# Reading a nanobody interface on a TonB C-terminal domain

The target is a TonB C-terminal domain-containing protein from a Gemmatimonadales bacterium. TonB proteins are best known for passing energy from the inner membrane to transporters in the outer membrane.

Target sequence: MGPGSGRGAGEGGAIRPPELRDLAFPFDNPPKELRGASLDVTFWVRMDGRVERYRVQPQITDRGYARKFDEVIRAFRFTPARAPDGSRIAGTTTVTFTLPGKRSS

The binder is a nanobody, a single antibody domain with three variable loops, CDR1 to CDR3. Numbering runs sequentially along each chain as shown.

Starting design: QVQLQESGGGLVQPGGSLRLSCIASGRTSSIYSMGWFRQVPGKERTFVSGITWRGGSTYYVNSVKGRFTISRDRAKNTVYLQMNSLKPEDTAVYYCAARLGTIGKYYWGQGTQVTVSS

Computed backbone of the complex, before any changes:
Amino acid sequence: MGPGSGRGAGEGGAIRPPELRDLAFPFDNPPKELRGASLDVTFWVRMDGRVERYRVQPQITDRGYARKFDEVIRAFRFTPARAPDGSRIAGTTTVTFTLPGKRSS
Amino acid sequence: QVQLQESGGGLVQPGGSLRLSCIASGRTSSIYSMGWFRQVPGKERTFVSGITWRGGSTYYVNSVKGRFTISRDRAKNTVYLQMNSLKPEDTAVYYCAARLGTIGKYYWGQGTQVTVSS
């Protein structure tokens, strides 16, 4: 059931967003400023399901963590977005990651 | 190698709840993350929710955020998916998955059917 321009989930007439096909996650030891944070990651996904670019909020300022995060996130794969006629198109989607509040022991 | 066994699927009314469980056996000390994927016939298997084994970081696709809760019990080598406010579009075969690192192949369970229908 889709509220957008369409008649519901699975019907023609609405663009279907990319869906994540990966079970990978950046390492658990976030810098102090991100402990317990929820990171909203918006992905721009190519027609082949690969990540073209992404935006993360809040920004990751710790360079080491940001580098590892980038490596993992860019390796994500998605189903491509679909036009109303079912053809593959580029699209966007957002995934929320909730980081631990304490260092993992 | 890791072996995964799901349970808890079934038929439920819209608005209802189900709790899926997945028990891991084998080389479970090497598990990095576990989670759930789902598949509707004729479509690709897609991610639902995941949890890192040591730290407990969680992640969800937007369509289930706020309705589904993933958790794990490391002592029992079990991951759970609490599914509330179920909708017909949640109908699928749900697969438990595990990874032993940030790179590499997934280990999969055999799947458990969830059907949300009046």

Everything said here about binding, structures and outcomes alike, is computed by models, not measured at the bench.

How does the starting design sit? In the modelled complex it covers a target loop running from Glu19 to Pro30 and lies along a strand from Thr94 to Leu99. Binder Thr58, in CDR2, pairs backbone to backbone with target Thr98. Beside it, binder Tyr59 packs on target Phe25 and Phe97. In CDR3, binder Arg99 forms a salt bridge with target Asp22, and binder Tyr106 lies against target Asp22 and Leu23. Framework residues Phe37 and Phe47 add greasy contacts around target Leu23.

## p.Tyr106Phe

Tyr106, in CDR3, packs on target Asp22 and Leu23 and hydrogen-bonds to Asp22 and to the backbone of Leu23. What happens when phenylalanine keeps the ring but drops the hydroxyl?

Result: the swap is predicted to be harmless, and the working design stays as it is. Phe106 still packs on target Asp22 and Leu23, though both hydrogen bonds are gone. Perhaps the ring's packing matters more here than the hydroxyl.

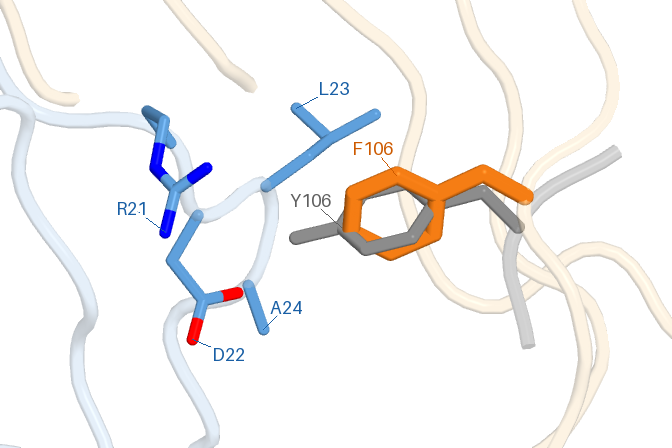
Close-up of p.Tyr106Phe, old side chain gray and new one orange, with target Arg21, Asp22, Leu23 and Ala24 in blue. Each close-up shows one of several predicted models, with close polar atoms joined by dashes; the text goes by what most predictions agree on, which may be fewer bonds.

## p.Arg54Ser/p.Arg99Tyr

Arg54, in CDR2, only grazes target Asp28. Arg99, in CDR3, has the salt bridge with target Asp22, a hydrogen bond to the backbone of Leu23 and packing on Leu23. Can serine and tyrosine stand in for two positive charges?

Result: this mutant is predicted to impair binding, and it is set aside. The model finds no dependable placement for either new side chain. Losing the positive partner of Asp22 is a plausible cause, but the two swaps are not separated.

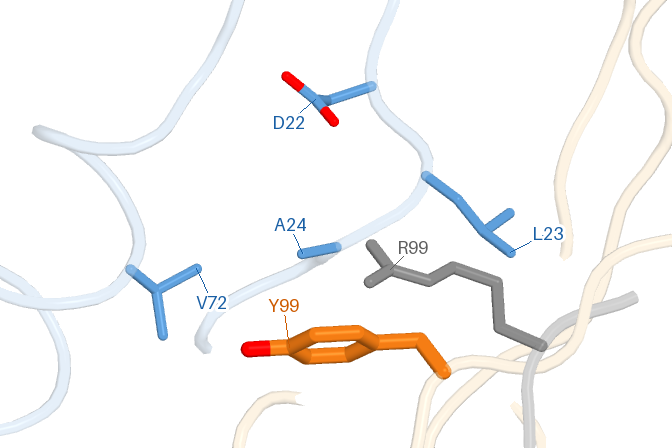
Close-up of p.Arg99Tyr, with target Asp22, Leu23, Ala24 and Val72 drawn.

## p.Tyr59Leu

Tyr59 sits in CDR2 and packs on target Phe25 and Phe97. Does this spot need an aromatic ring, or will a compact, branched aliphatic chain do?

Result: the swap is predicted to improve binding, and Leu59 enters the working design. It packs on target Phe25 and Phe97 and adds Val95. The likely reason is that a wholly nonpolar side chain suits this greasy surface.

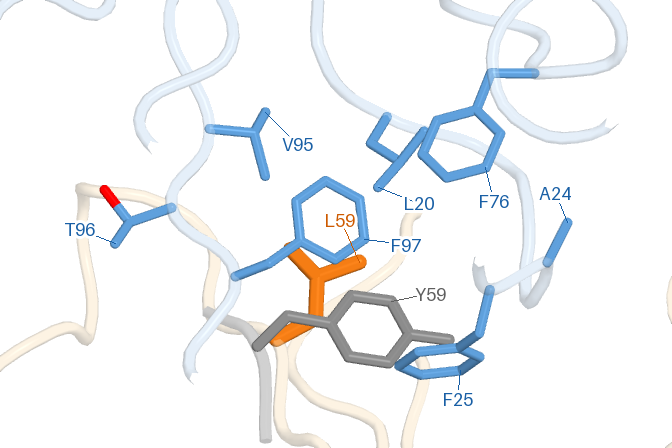
Close-up of p.Tyr59Leu, with target Leu20, Ala24, Phe25, Phe76, Val95, Thr96 and Phe97 drawn.

## p.Arg54Ile/p.Ser57Gln

Both residues are in CDR2. Arg54 brushes target Asp28, Ser104 and Ser105, while Ser57 hydrogen-bonds to Asp28. What if the first turns greasy and the second grows longer but stays polar?

Result: the pair is predicted to destabilize the complex severely, so the working design is unchanged. Neither new residue has a trustworthy modelled position, so there are no contacts to explain the fall or to divide the blame.

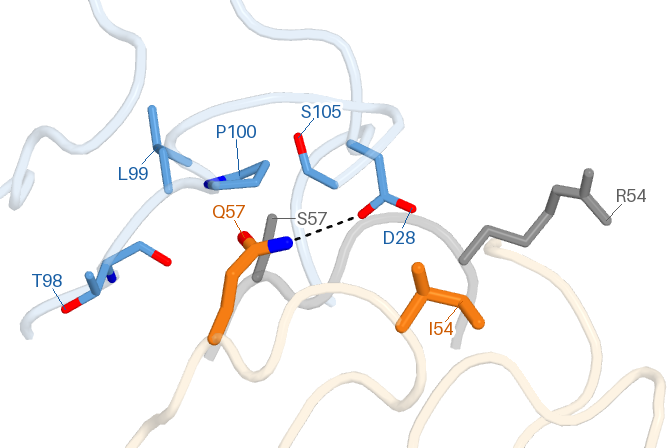
Close-up of p.Arg54Ile/p.Ser57Gln, with target Asp28, Thr98, Leu99, Pro100 and Ser105 drawn.

## p.Gly50Tyr/p.Gly55Leu

Two CDR2 glycines are replaced. Gly50 lies close to target Leu23 and Phe25 with little real contact, and Gly55 makes a hydrogen bond from its own backbone to Asp28. Is there room here for large side chains?

Result: a strongly harmful effect is predicted, and the mutant is dropped. Yet both newcomers find contacts: Tyr50 packs on target Leu23 and Phe25, and Leu55 on Asp28, Pro100, Arg103 and Ser104. Meanwhile Ser57 loses its bond to Asp28, and Phe37 and Tyr106 lose packing. The added bulk may disturb neighbouring contacts, though which swap is responsible is unknown.

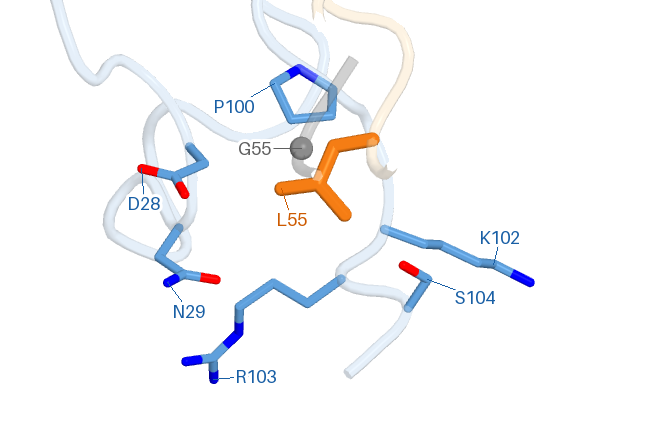
Close-up of p.Gly55Leu, with target Asp28, Asn29, Pro100, Lys102, Arg103 and Ser104 drawn.

## p.Thr58Ala/p.Leu59Tyr/p.Arg99Lys

Thr58 pairs with target Thr98 through backbone alone. Leu59 packs on target Phe25, Val95 and Phe97, and Arg99 holds its salt bridge with Asp22. How does the design fare when the first is trimmed, the second returns to tyrosine and the third becomes a different positive residue?

Result: the trio is predicted to impair binding badly, and the working design keeps its residues. No reliable pose emerges for any of the three, so the contacts cannot say which swap does the damage.

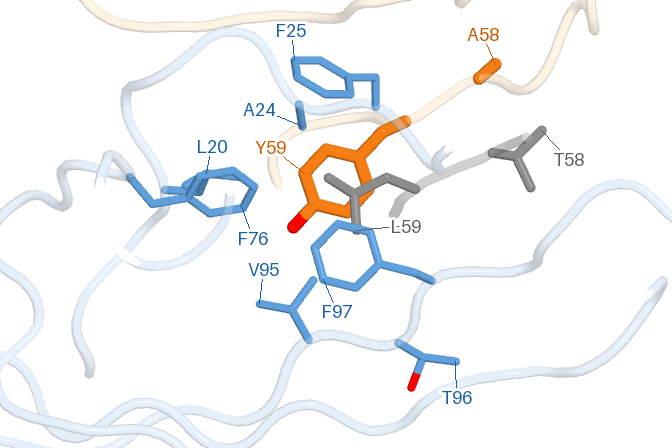
Close-up of p.Thr58Ala/p.Leu59Tyr, with target Leu20, Ala24, Phe25, Phe76, Val95, Thr96 and Phe97 drawn.

## p.Gly50Leu/p.Ile51Pro/p.Arg54Asn

These CDR2 residues touch the target only lightly: Gly50 near Leu23 and Phe25, Ile51 near Phe25, Arg54 near Asp28, Ser104 and Ser105. If the contacts are so slight, are the positions free to change?

Result: no; the mutant is predicted to be very harmful and goes no further. The model cannot place the altered residues with confidence. Proline restricts the backbone, which may upset the loop, but the three swaps are tested only together.

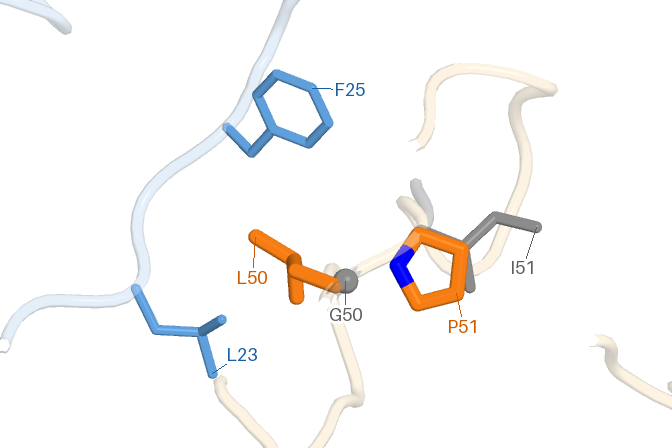
Close-up of p.Gly50Leu/p.Ile51Pro, with target Leu23 and Phe25 drawn.

## p.Leu59Asn

Leu59 in CDR2 packs on target Phe25, Val95 and Phe97. Asparagine is similar in size but polar. Is size enough?

Result: binding is predicted to be impaired, and Leu59 remains in the working design. Asn59 keeps packing only on target Phe97. Ser57 also trades its bond to Asp28 for one to the backbone of Thr98. A polar amide is probably a poor match for this nonpolar surface.

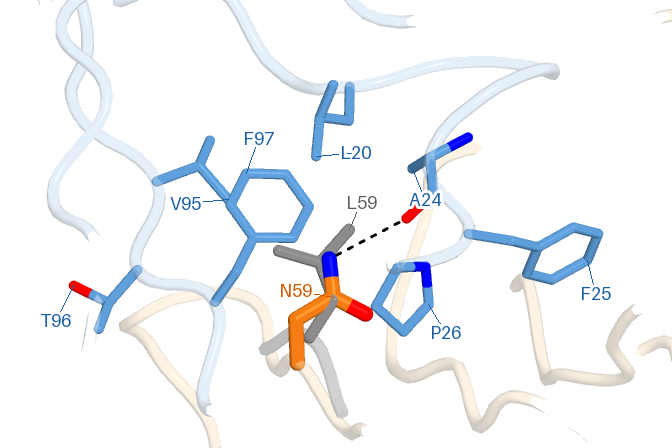
Close-up of p.Leu59Asn, with target Leu20, Ala24, Phe25, Pro26, Val95, Thr96 and Phe97 drawn.

## p.Thr52Arg/p.Arg54Lys/p.Ala98Leu

Thr52, in CDR2, packs on target Phe25 and Asp28 and hydrogen-bonds to Asp28. Arg54 grazes Asp28, Ser104 and Ser105, and Ala98, in CDR3, grazes Leu23. Would a new positive charge facing Asp28 pay off?

Result: the trio is predicted to leave binding about where it was, so it is not adopted. Arg52 does form a salt bridge with target Asp28, but Lys54 has no steady contact and Leu98 still only grazes Leu23. Elsewhere, Glu44 loses its salt bridge with target Arg21 while Lys65 gains one with Asp40. Gains and losses may roughly cancel.

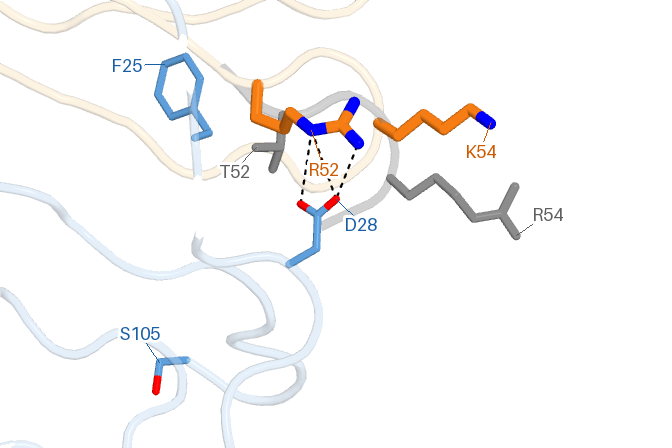
Close-up of p.Thr52Arg/p.Arg54Lys, with target Phe25, Asp28 and Ser105 drawn.

## p.Thr58Ala/p.Tyr106Leu

Thr58 in CDR2 has its backbone pairing with target Thr98. Tyr106 in CDR3 packs on target Leu23 and hydrogen-bonds to Asp22 and to the backbone of Leu23. What remains when both side chains are simplified?

Result: the pair is predicted to stabilize the complex, and both swaps join the working design. Ala58 keeps the backbone pairing, and Leu106 keeps packing on target Leu23 without the hydrogen bonds. It seems that neither position depends on its hydroxyl, though the gain cannot be split between them.

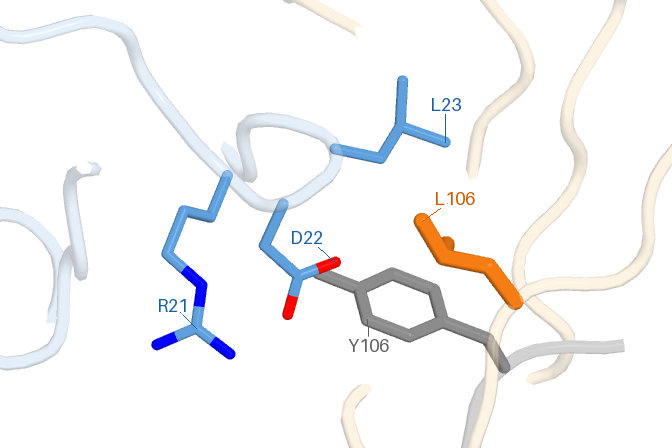
Close-up of p.Tyr106Leu, with target Arg21, Asp22 and Leu23 drawn.

## p.Thr52Ser/p.Ser57Ile/p.Arg99Lys

Thr52 and Ser57, both in CDR2, hydrogen-bond to target Asp28, and Ser57 also bonds to the backbone of Phe27. Arg99 in CDR3 holds its salt bridge with Asp22. Can greasy contact at 57 replace polar contact?

Result: the trio is predicted to be helpful, and all three swaps are carried forward. Ile57 packs on target Phe25, Pro26, Asp28 and Leu99, Ser52 packs on Phe25, and Lys99 preserves the salt bridge. Extra nonpolar contact from Ile57 is a likely contributor, but no single swap can claim the gain.

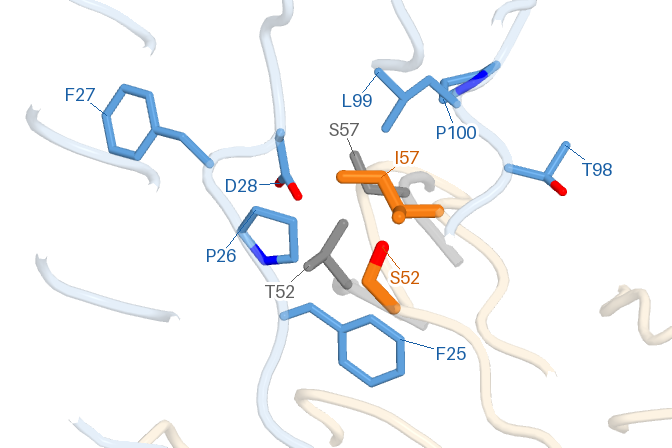
Close-up of p.Thr52Ser/p.Ser57Ile, with target Phe25, Pro26, Phe27, Asp28, Thr98, Leu99 and Pro100 drawn.

## p.Gly55Asn

Gly55 in CDR2 now barely meets target Asp28 and Pro100. What might a short polar side chain do here?

Result: the swap is predicted to improve binding, and Asn55 becomes part of the working design. It hydrogen-bonds to target Asn29 and to the backbone of Phe27. An amide can both give and accept hydrogen bonds, which probably suits this polar stretch of loop.

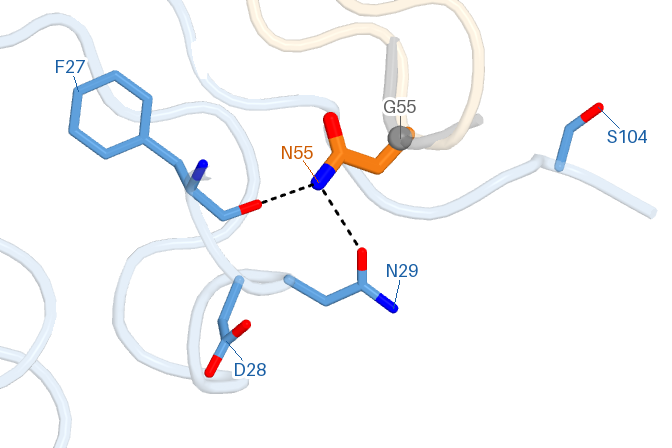
Close-up of p.Gly55Asn, with target Phe27, Asp28, Asn29 and Ser104 drawn.

## p.Leu59Tyr

Leu59 now packs on target Phe25, Phe76, Val95 and Phe97. With its surroundings altered, would the original tyrosine fit after all?

Result: this lone swap is predicted to destabilize the complex strongly, and Leu59 stays. Tyr59 packs only on target Phe25 and Val95, and Asn55 loses its bond to the backbone of Phe27. The larger, partly polar ring probably fits this pocket less well.

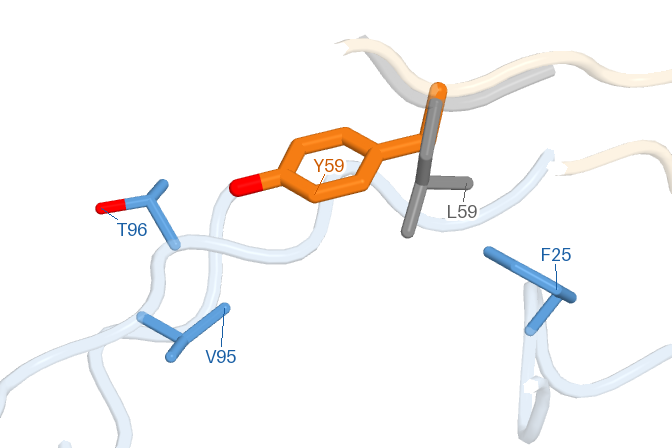
Close-up of p.Leu59Tyr, the old binder laid onto the new pose, with target Phe25, Val95 and Thr96 drawn.

## p.Asn55Gln

Asn55 hydrogen-bonds to target Asn29 and to the backbone of Phe27. Glutamine carries the same amide on a longer chain. Does the extra length matter?

Result: the swap is predicted to be strongly harmful, and Asn55 is retained. Gln55 keeps the bond to target Asn29 but loses the one to Phe27, and some packing by Tyr32, Tyr60 and Lys99 disappears too. The same chemistry at a different length apparently does not serve.

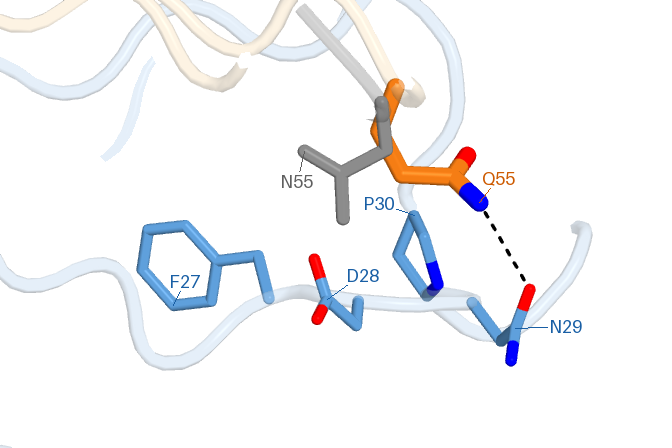
Close-up of p.Asn55Gln, with target Phe27, Asp28, Asn29 and Pro30 drawn.

## p.Ile57Ala/p.Leu59Tyr

Ile57 packs on target Phe27, Leu99 and Pro100, and Leu59 on Phe25, Phe76, Val95 and Phe97. What if one shrinks while the other grows?

Result: a large impairment of binding is predicted, and the working design stands. Ala57 merely skims target Phe25, Thr98 and Pro100. Tyr59 packs on Leu20, Phe25 and Phe97 and bonds to the backbone of Ala24, but Asn55 loses both its hydrogen bonds. Less nonpolar contact at 57 may contribute, although Tyr59 is already harmful alone.

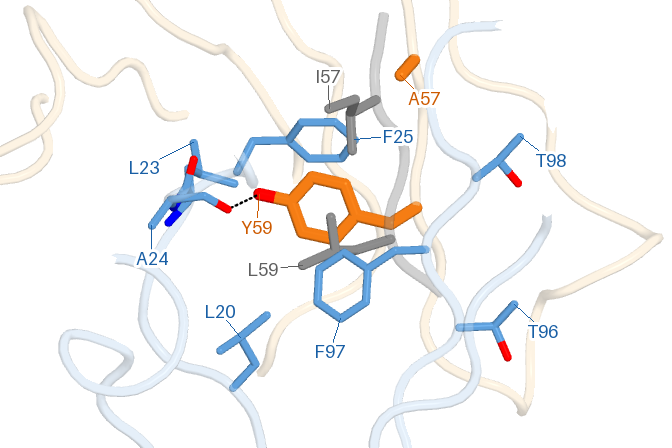
Close-up of p.Ile57Ala/p.Leu59Tyr, with target Leu20, Leu23, Ala24, Phe25, Thr96, Phe97 and Thr98 drawn.

## p.Asn55Gly/p.Ile57Ala

Asn55 has its hydrogen bonds to Asn29 and the Phe27 backbone, and Ile57 its packing on target Phe27, Leu99 and Pro100. How much survives when both side chains are cut back?

Result: the pair is predicted to be severely harmful and is rejected. Gly55 returns to a backbone hydrogen bond with target Asp28, and Ala57 packs only on Leu99. Lost polar and nonpolar contacts probably both count, but their shares are unknown.

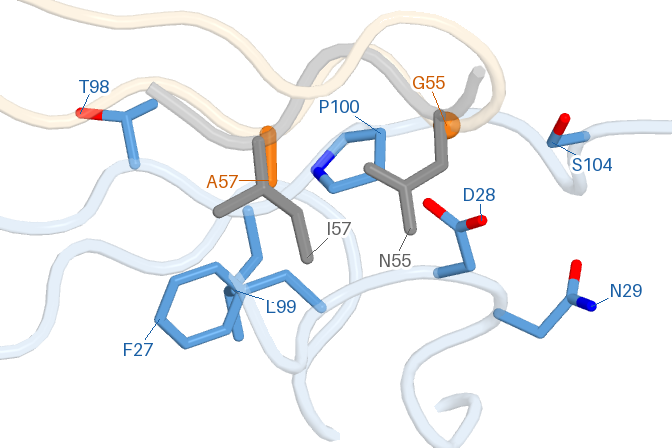
Close-up of p.Asn55Gly/p.Ile57Ala, with target Phe27, Asp28, Asn29, Thr98, Leu99, Pro100 and Ser104 drawn.

## The design that remains

The best design overall is the one carrying Ser52, Asn55, Ile57, Ala58, Leu59, Lys99 and Leu106. It is predicted to bind far better than the starting design, with a confident modelled interface.

Final design: QVQLQESGGGLVQPGGSLRLSCIASGRTSSIYSMGWFRQVPGKERTFVSGISWRNGIALYVNSVKGRFTISRDRAKNTVYLQMNSLKPEDTAVYYCAAKLGTIGKLYWGQGTQVTVSS

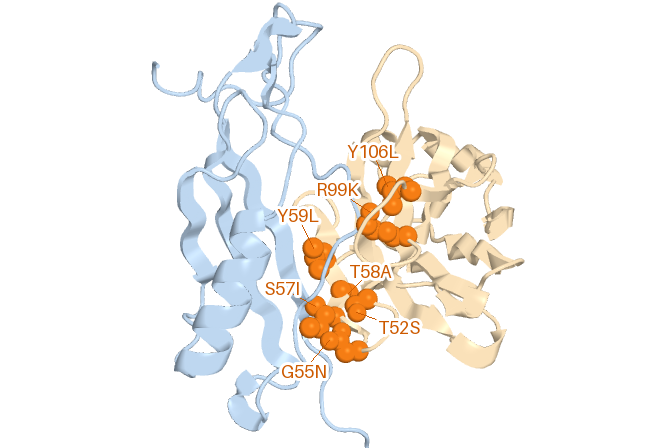
The whole final complex, target pale blue and binder pale orange, with the side chains that differ from the start as orange spheres.

## What this target wants from a binder

The predictions favor a nonpolar CDR2 edge against the target's strand. Position 59 gives the clearest lesson: leucine suits the surface formed by target Phe25, Phe76, Val95 and Phe97, while asparagine and tyrosine each fare worse alone. Position 57 seems to favor isoleucine over alanine, though every swap there comes with others. At 58, the backbone pairing with target Thr98 survives in alanine, so the side chain may matter little.

Position 55 favors a short amide that reaches target Asn29 and the Phe27 backbone. Glycine gives up those bonds, glutamine is predicted to be much worse, and leucine appears only in a failing pair.

In CDR3, position 99 appears to want a positive charge facing target Asp22; lysine can supply it, and tyrosine comes only in a harmful pair. Position 106 needs nonpolar contact with target Leu23 more than a hydroxyl.

The predictions also advise caution with bulk at Gly50 and with changes at Arg54, which in the final model hydrogen-bonds to target Asn29 and the Phe27 backbone. Neither position is tested alone, so those warnings stay tentative.